# Mutating an antibody Fv against a DUF4258 protein

The target is a DUF4258 domain-containing protein from Sphingobacteriaceae. Its binding site consists mostly of strands and loops, with a small helical portion, and mixes charged and hydrophobic side chains.

Target sequence: MDFIFSNHALQQINLRNISSKTVERIMENTDQILKQENKLIYQSLIRGDDKDYLIRIFVNHLVDPAVIITAYKTSKINKYL

Starting Fv: VH: DVQLQESGPSLVKPSQTLSLTCSVTGDASRMVFWSWIRKFPGNRLEYMGYVNYLGKTNYNPSLKSRISITRDTSKNQYYLDLNSVTTEDTATYYCANLYKGYWGQGTLVTVSA VL: DIVLTQSPATLSVTPGNSVSLSCRASQSIDGVIHWYQQKSHESPRLLIKYLLHRVSGIPSRFRGRGRGTRFRLSINSVETEDFGMYFCQQSYSYPWTFGGGTKLEIK

Predicted starting complex, target first:
Amino acid sequence: MDFIFSNHALQQINLRNISSKTVERIMENTDQILKQENKLIYQSLIRGDDKDYLIRIFVNHLVDPAVIITAYKTSKINKYL
Amino acid sequence: DVQLQESGPSLVKPSQTLSLTCSVTGDASRMVFWSWIRKFPGNRLEYMGYVNYLGKTNYNPSLKSRISITRDTSKNQYYLDLNSVTTEDTATYYCANLYKGYWGQGTLVTVSA
Amino acid sequence: DIVLTQSPATLSVTPGNSVSLSCRASQSIDGVIHWYQQKSHESPRLLIKYLLHRVSGIPSRFRGRGRGTRFRLSINSVETEDFGMYFCQQSYSYPWTFGGGTKLEIK
Repeated sequence: MDFIFSNHALQQINLRNISSKTVERIMENTDQILKQENKLIYQSLIRGDDKDYLIRIFVNHLVDPAVIITAYKTSKINKYL
Repeated sequence: DVQLQESGPSLVKPSQTLSLTCSVTGDASRMVFWSWIRKFPGNRLEYMGYVNYLGKTNYNPSLKSRISITRDTSKNQYYLDLNSVTTEDTATYYCANLYKGYWGQGTLVTVSA
Repeated sequence: DIVLTQSPATLSVTPGNSVSLSCRASQSIDGVIHWYQQKSHESPRLLIKYLLHRVSGIPSRFRGRGRGTRFRLSINSVETEDFGMYFCQQSYSYPWTFGGGTKLEIK
């Protein structure tokens, strides 16, 4: 895998109840990539039992290996998709 | 493992609507974006637009209101309609998902009287 | 629209030698550039996405580089299966656009 987690990202995904394995799967096979100045947002739809949500992963793609900065999940799918 | 296959007429008369189908096999439930791209004679590629999981679309402005991309999730199919075609719409048409790198084999459509 | 200019139009190389294919954007695109290979009678094949990310299954001899408006695809020790068309593509701004292509051919 060509990505590494920052310490901040590890803390944030733990606090937000997002597994590192889920983040790694999304990094390998994402639904969409959006741009934000000097970084990318890898985002994927997760279909849950009750409702769908979007995981959004912020990545510095201009370094090698790329660095996962943070991630969060949101139910506001229409806002970002 | 996902496969995409274009189908539709190979010859369309000017002023008619070009209609193509993309059939998706394999794990189609994991795709969220469905795009069409065309390749003109002379190797120029043009991104035409997409439809997404929510039914939202984004079309190349050069195609204005001539283009429609729709989907039928019950059939794992999505569609391209291009209205009022001219000979300049002669191209090989691909369905694709550019985020995942999936492309169909392409289908040549000739617009001729 | 963002124009991508690829040069040279044709590049002749003996297998085993290394090459570099150029793509210049009409404005800065923040590394949001992709490279495809297309062989005769085949669909485009994604090689590199987002400047540096080699797609799974693509040989390590393919490498993306660049900054600002100037980008290159390097192929170290070209193999006979590498001959064909190469396109760059940007997804920084709609409409997404492709370069005109570089034909890589045997010398």

Residues are numbered sequentially along each chain, not by an antibody scheme. However plausible they look, all structures and binding effects here are computed, not measured.

At the start, the heavy chain covers target D31 to I33 and a patch around L45, N78 and L81, while the light chain meets target I33, K35, L40, H61 and V63. Each mutant is compared with its parent, the best design up to that point.

## 1. What does light Y92->E do in CDR-L3?

Prediction: Predicted affinity increases, and this mutant becomes the parent. The tyrosine only rests against target K35, whereas glutamate keeps that packing and adds a salt bridge. Light D30 also pairs with K35, and heavy R30 gains a hydrogen bond to the backbone of target L45. Placing negative charge beside the lysine probably accounts for the gain.

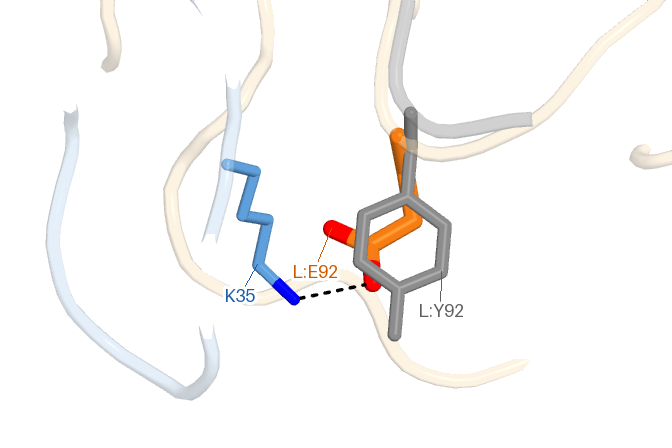
Light Y92->E beside target K35, with the old side chain gray, the new one orange and the target blue. Dashes in these pictures mark polar contacts in a single prediction; the discussion ignores those that don't recur across predictions.

## 2. How does heavy Y53->K / light L52->F / light S91->T fare?

Prediction: It is a poorer predicted binder, so the parent stays. In CDR-H2, heavy K53 forms a salt bridge with target D31 and still meets L45, but gives up the tyrosine's hydrogen bond to D52 and its packing against R47 and L81. In CDR-L2, light F52 lies against target V63 and D64 instead of L62 and V63, while light T91 in CDR-L3 only grazes K35. Heavy Y99 and K100 also lose some contact. No single mutation can be blamed.

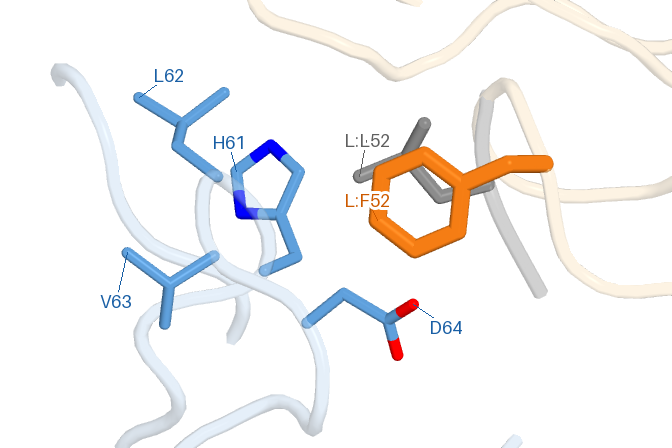
Light L52->F with target H61, L62, V63 and D64.

## 3. What follows from heavy G101->D in CDR-H3?

Prediction: Predicted affinity is essentially unchanged, and the parent is kept. Neither glycine nor aspartate makes lasting contact with the target, so the new charge appears to have no partner there.

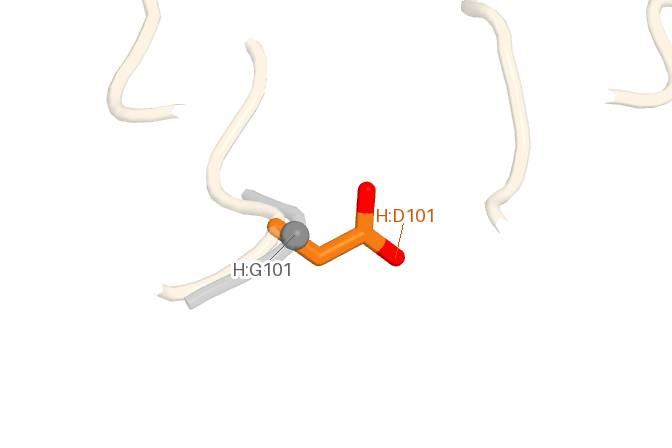
Heavy G101->D, with no target residue near enough to draw.

## 4. How does heavy G101->D / light V32->M / light L52->F fare?

Prediction: This is a large predicted gain, and all three mutations pass into the new parent. In CDR-L1, light M32 keeps the valine's contact with target K35 and extends to L40. Light F52 covers target L62 and V63, as leucine does, and adds D64. Light Y50 picks up target M1, although light D30 loses its backbone hydrogen bond to H61.

Heavy D101 still has no stable contact and is neutral alone. Fuller packing by the larger light-chain residues is therefore the likely cause, though this mutant cannot separate their shares.

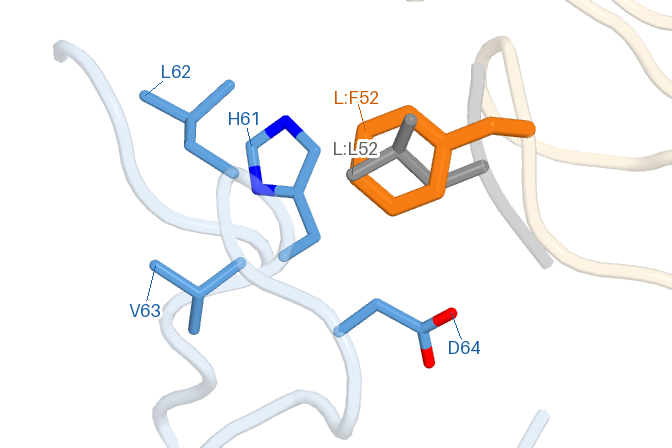
Light L52->F beside the target loop from H61 to D64.

## 5. What happens with heavy K56->Y / heavy Y102->Q / light F52->D?

Prediction: The calculation strongly disfavors this mutant, and it is dropped. No reliable bound arrangement emerges, so the new contacts are unknown. In the parent, heavy K56 in CDR-H2 hydrogen-bonds to the backbone of target N78 and L81, heavy Y102 in CDR-H3 brushes N29, and light F52 covers L62 to D64. An aspartate near target D64 might be repelled, but that effect is not isolated.

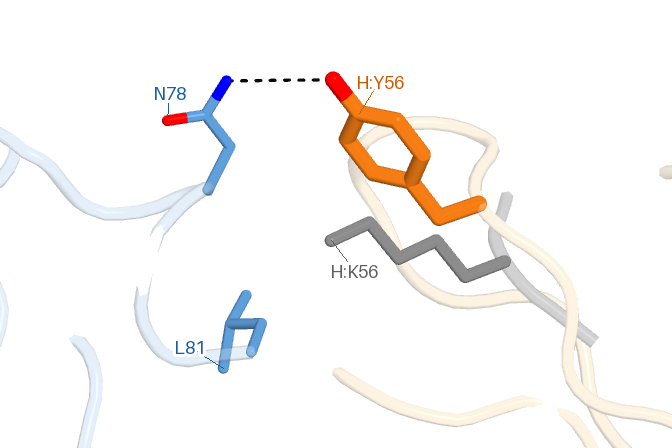
Heavy K56->Y with target N78 and L81.

## 6. What does heavy Y53->K do alone?

Prediction: The mutant comes out level in the prediction and is not adopted. Lysine only skims target L45, losing the tyrosine's packing against L45 and L81 and its hydrogen bond to D52. The contacts do not explain why this costs so little.

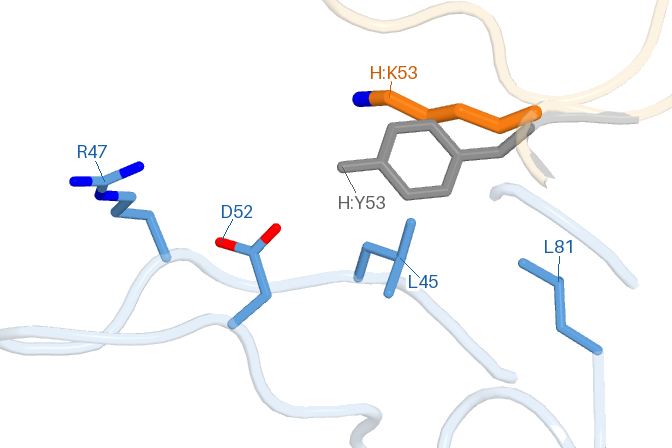
Heavy Y53->K among target L45, R47, D52 and L81.

## 7. What comes of heavy N52->F / heavy L54->S / heavy Y99->R?

Prediction: Predicted affinity decreases sharply, and the parent stands. The complex cannot be modelled with confidence. In the parent's CDR-H2, heavy N52 hardly reaches target L81 and heavy L54 rests on N78 and L81; in CDR-H3, heavy Y99 lies across D31, Q32 and I33. Lost packing or crowding by the new phenylalanine could each contribute.

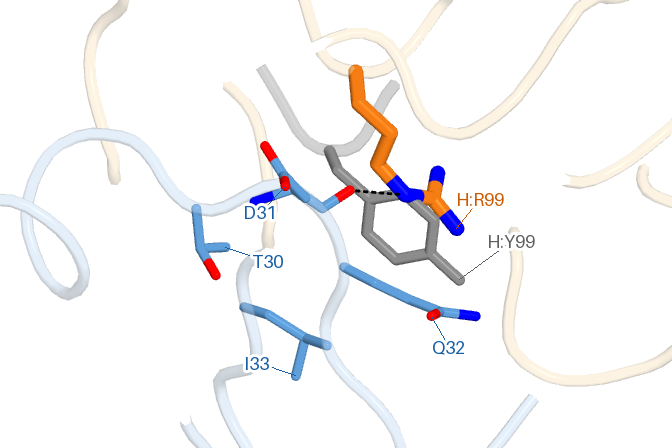
Heavy Y99->R with target T30, D31, Q32 and I33.

## 8. What is the effect of heavy A28->S in CDR-H1?

Prediction: Computed binding stays about the same, and alanine is retained. Neither side chain holds a contact with the target, so the added hydroxyl probably has little to offer. Elsewhere, heavy K56 loses its hydrogen bond to target N78 without evident cost.

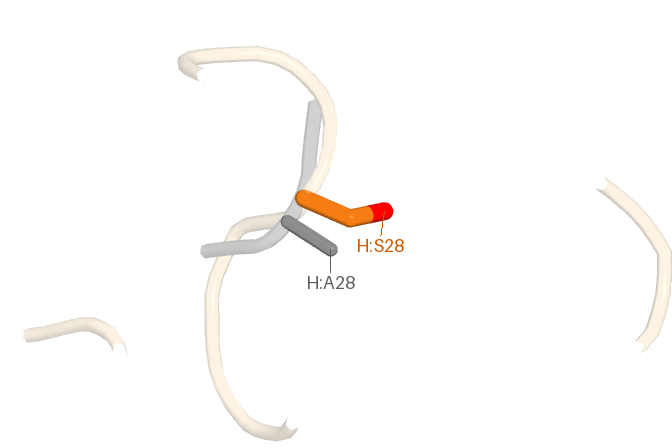
Heavy A28->S, with no target residue within drawing range.

## 9. How does light R54->K in CDR-L2 compare?

Prediction: There is no clear predicted gain or loss, so the parent remains. Both residues are positively charged and make only glancing contact with target M1, consistent with a position on the rim of the interface.

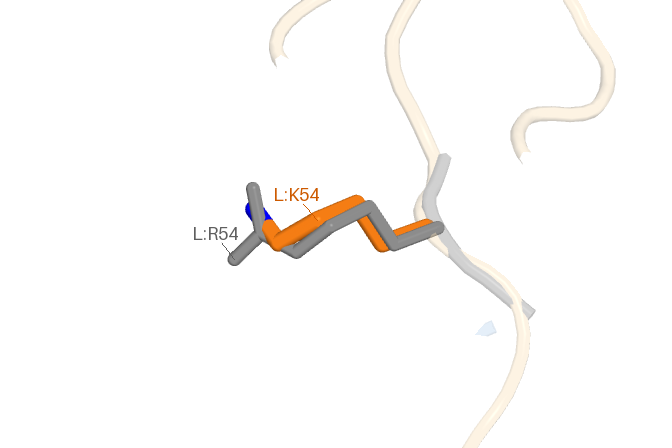
Light R54->K, with no target residue close enough to appear.

## 10. What does heavy K100->Y do in CDR-H3?

Prediction: The mutant is a much poorer predicted binder, and lysine stays. Lysine forms a salt bridge with target D31 and hydrogen-bonds to N29 and the backbone of T30. Tyrosine leans on N29 and T30 and hydrogen-bonds to D31, but carries no charge. This acidic, polar spot seems to need more than a neutral hydroxyl.

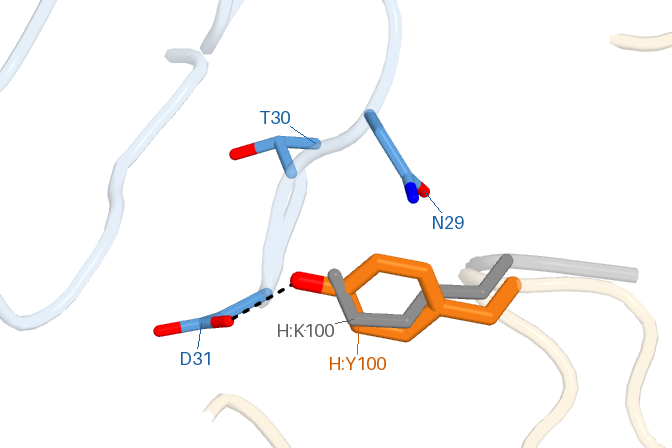
Heavy K100->Y with target N29, T30 and D31.

## 11. And heavy Y99->T, next door?

Prediction: It comes out far behind in the prediction and is discarded. Threonine meets target D31, Q32 and I33, as tyrosine does, and adds T30, so the list of partners does not explain the loss. A small branched side chain may bury less of this strand than a broad ring.

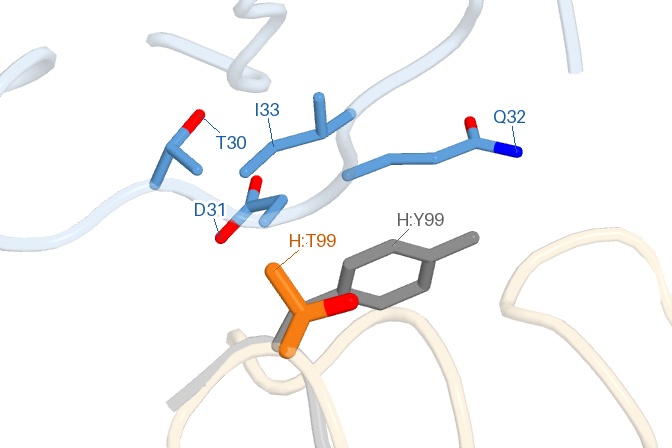
Heavy Y99->T beside target T30 to I33.

## 12. What follows from light H53->Y in CDR-L2?

Prediction: A large predicted loss leaves the parent in place. Histidine sits against target M1 and hydrogen-bonds to the backbone of H61. Tyrosine does both, adding contact with A66 and a hydrogen bond to the V63 backbone. However, light K49 and Y50 lose target M1, and heavy K56 loses its bond to L81. The longer side chain may gain its contacts by unsettling others.

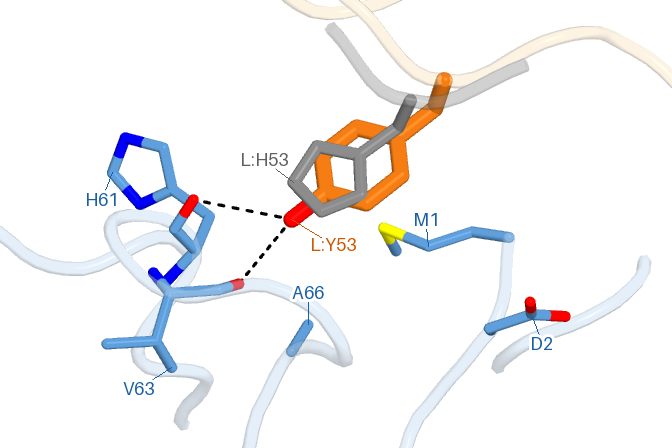
Light H53->Y with target M1, H61, V63 and A66.

## 13. What happens with the reversion light F52->L?

Prediction: Predicted affinity decreases greatly, so phenylalanine is kept. The ring lies firmly on target L62, V63 and D64, whereas leucine now only brushes that loop. This single mutation shows that light F52 matters in the present parent, probably because its flat surface covers the loop more fully.

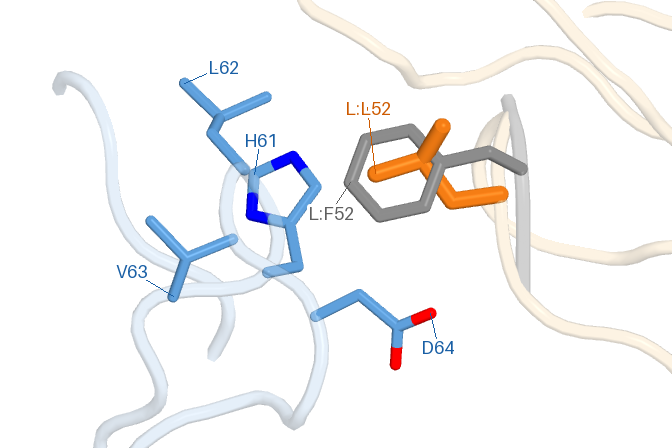
Light F52->L beside target H61 to D64.

## 14. How does heavy Y99->H / heavy K100->R / light Y50->S compare?

Prediction: It is heavily disfavored by the calculation and goes no further. Heavy H99 gains a hydrogen bond to the backbone of target D31 but loses I33. Heavy R100 preserves the D31 salt bridge, though not the bond to T30. In CDR-L2, light S50 scarcely reaches I33 and Y42, where tyrosine covers M1, I33 and L40. Reduced aromatic packing around target I33 is a plausible cause, but the mutations are not separated.

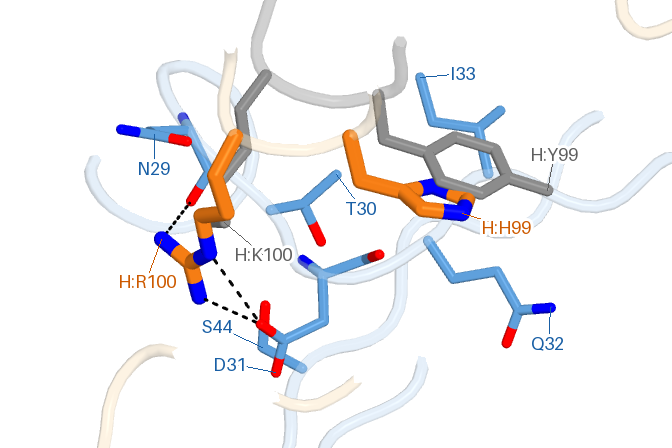
Heavy Y99->H / heavy K100->R with target N29 to I33 and S44.

## 15. What is the effect of light H53->S?

Prediction: This is a far poorer predicted binder, and histidine remains. Serine keeps neither the packing against target M1 nor the hydrogen bond to H61, and light Y50 also loses M1. A new backbone hydrogen bond from light D30 to target H61 does not appear to compensate. Serine seems too short for a space where tyrosine may be too long.

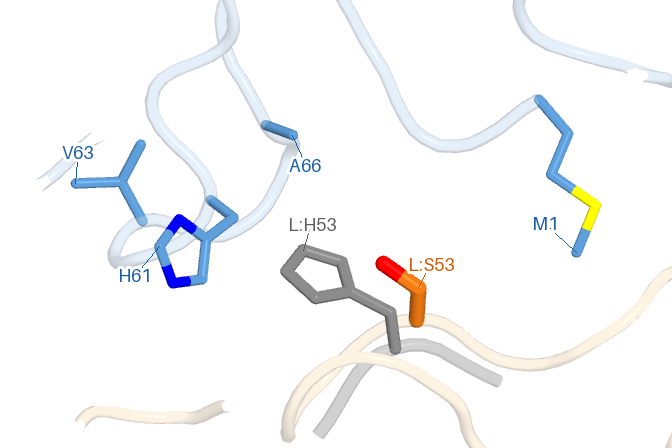
Light H53->S with target M1, H61, V63 and A66.

## 16. What does light F52->R do?

Prediction: The predicted loss is large, and the parent is unchanged. Arginine forms a salt bridge with target D64 but leaves L62 and V63, while light K49 and Y50 lose M1. Covering the hydrophobic part of this loop apparently counts for more than pairing with its charge.

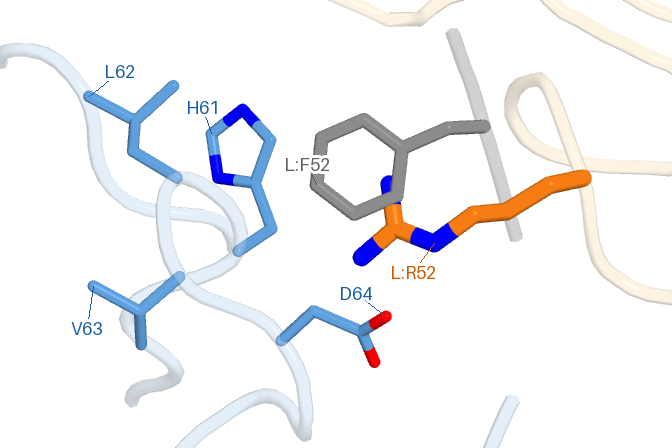
Light F52->R with target H61, L62, V63 and D64.

## 17. What comes of heavy V32->H / light D30->W / light H53->L?

Prediction: The mutant falls far behind in the prediction and is set aside. Its placement on the target is too uncertain to assign contacts. In the parent, heavy V32 in CDR-H1 nestles against target D31, L45 and L81, light D30 in CDR-L1 pairs with K35, and light H53 bonds to H61. Tryptophan cannot supply that charge, nor leucine a side-chain hydrogen bond, but the individual costs are unknown.

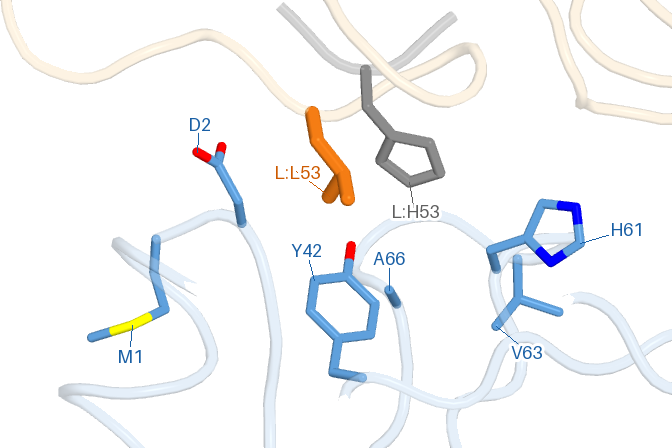
Light H53->L with target M1, Y42, H61, V63 and A66.

## Which design is best overall?

Mutant 4, carrying heavy G101->D / light V32->M / light L52->F / light Y92->E, is a far better predicted binder than the starting Fv, and its interface is modelled with confidence.

Final sequence: VH: DVQLQESGPSLVKPSQTLSLTCSVTGDASRMVFWSWIRKFPGNRLEYMGYVNYLGKTNYNPSLKSRISITRDTSKNQYYLDLNSVTTEDTATYYCANLYKDYWGQGTLVTVSA VL: DIVLTQSPATLSVTPGNSVSLSCRASQSIDGMIHWYQQKSHESPRLLIKYLFHRVSGIPSRFRGRGRGTRFRLSINSVETEDFGMYFCQQSESYPWTFGGGTKLEIK

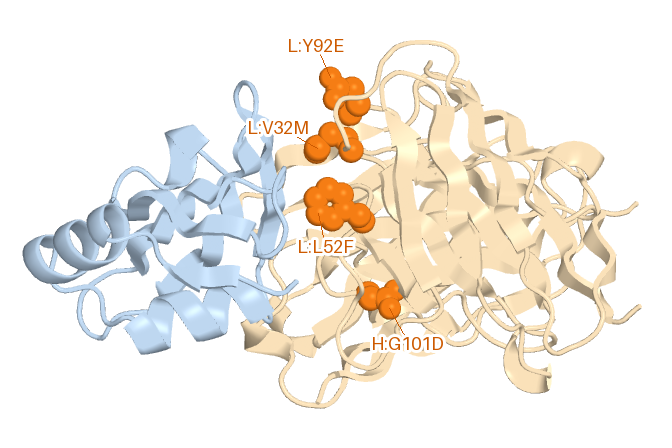
The final complex, with the target pale blue, the binder pale orange and the side chains that differ from the start as orange spheres.

## What does this target want from a binder?

The predictions favor complementary charge at two places: a lysine at heavy 100 for target D31 and its polar neighbors, and acidic residues at light 92 and 30 for target K35.

They also favor rings of the appropriate size. Single mutations support tyrosine at heavy 99 across target D31 to I33, phenylalanine at light 52 over L62 to D64, and histidine at light 53 between M1 and H61.

Other positions are supported by contacts and combined mutations only. Light M32 and Y50 provide hydrophobic cover around target L40. Heavy V32, F33 and L54 surround target L81, and heavy K56 donates hydrogen bonds to the nearby backbone. Heavy 28, 53 and 101 and light 54 each tolerate the one substitution tried.

The calculations argue against shrinking the rings at heavy 99 and light 52, swapping light H53 for a much longer or shorter residue, replacing heavy K100 with a neutral ring, or trading coverage of target L62 and V63 for a salt bridge to D64. Extra contacts at one position can still accompany a predicted loss when its neighbors lose theirs.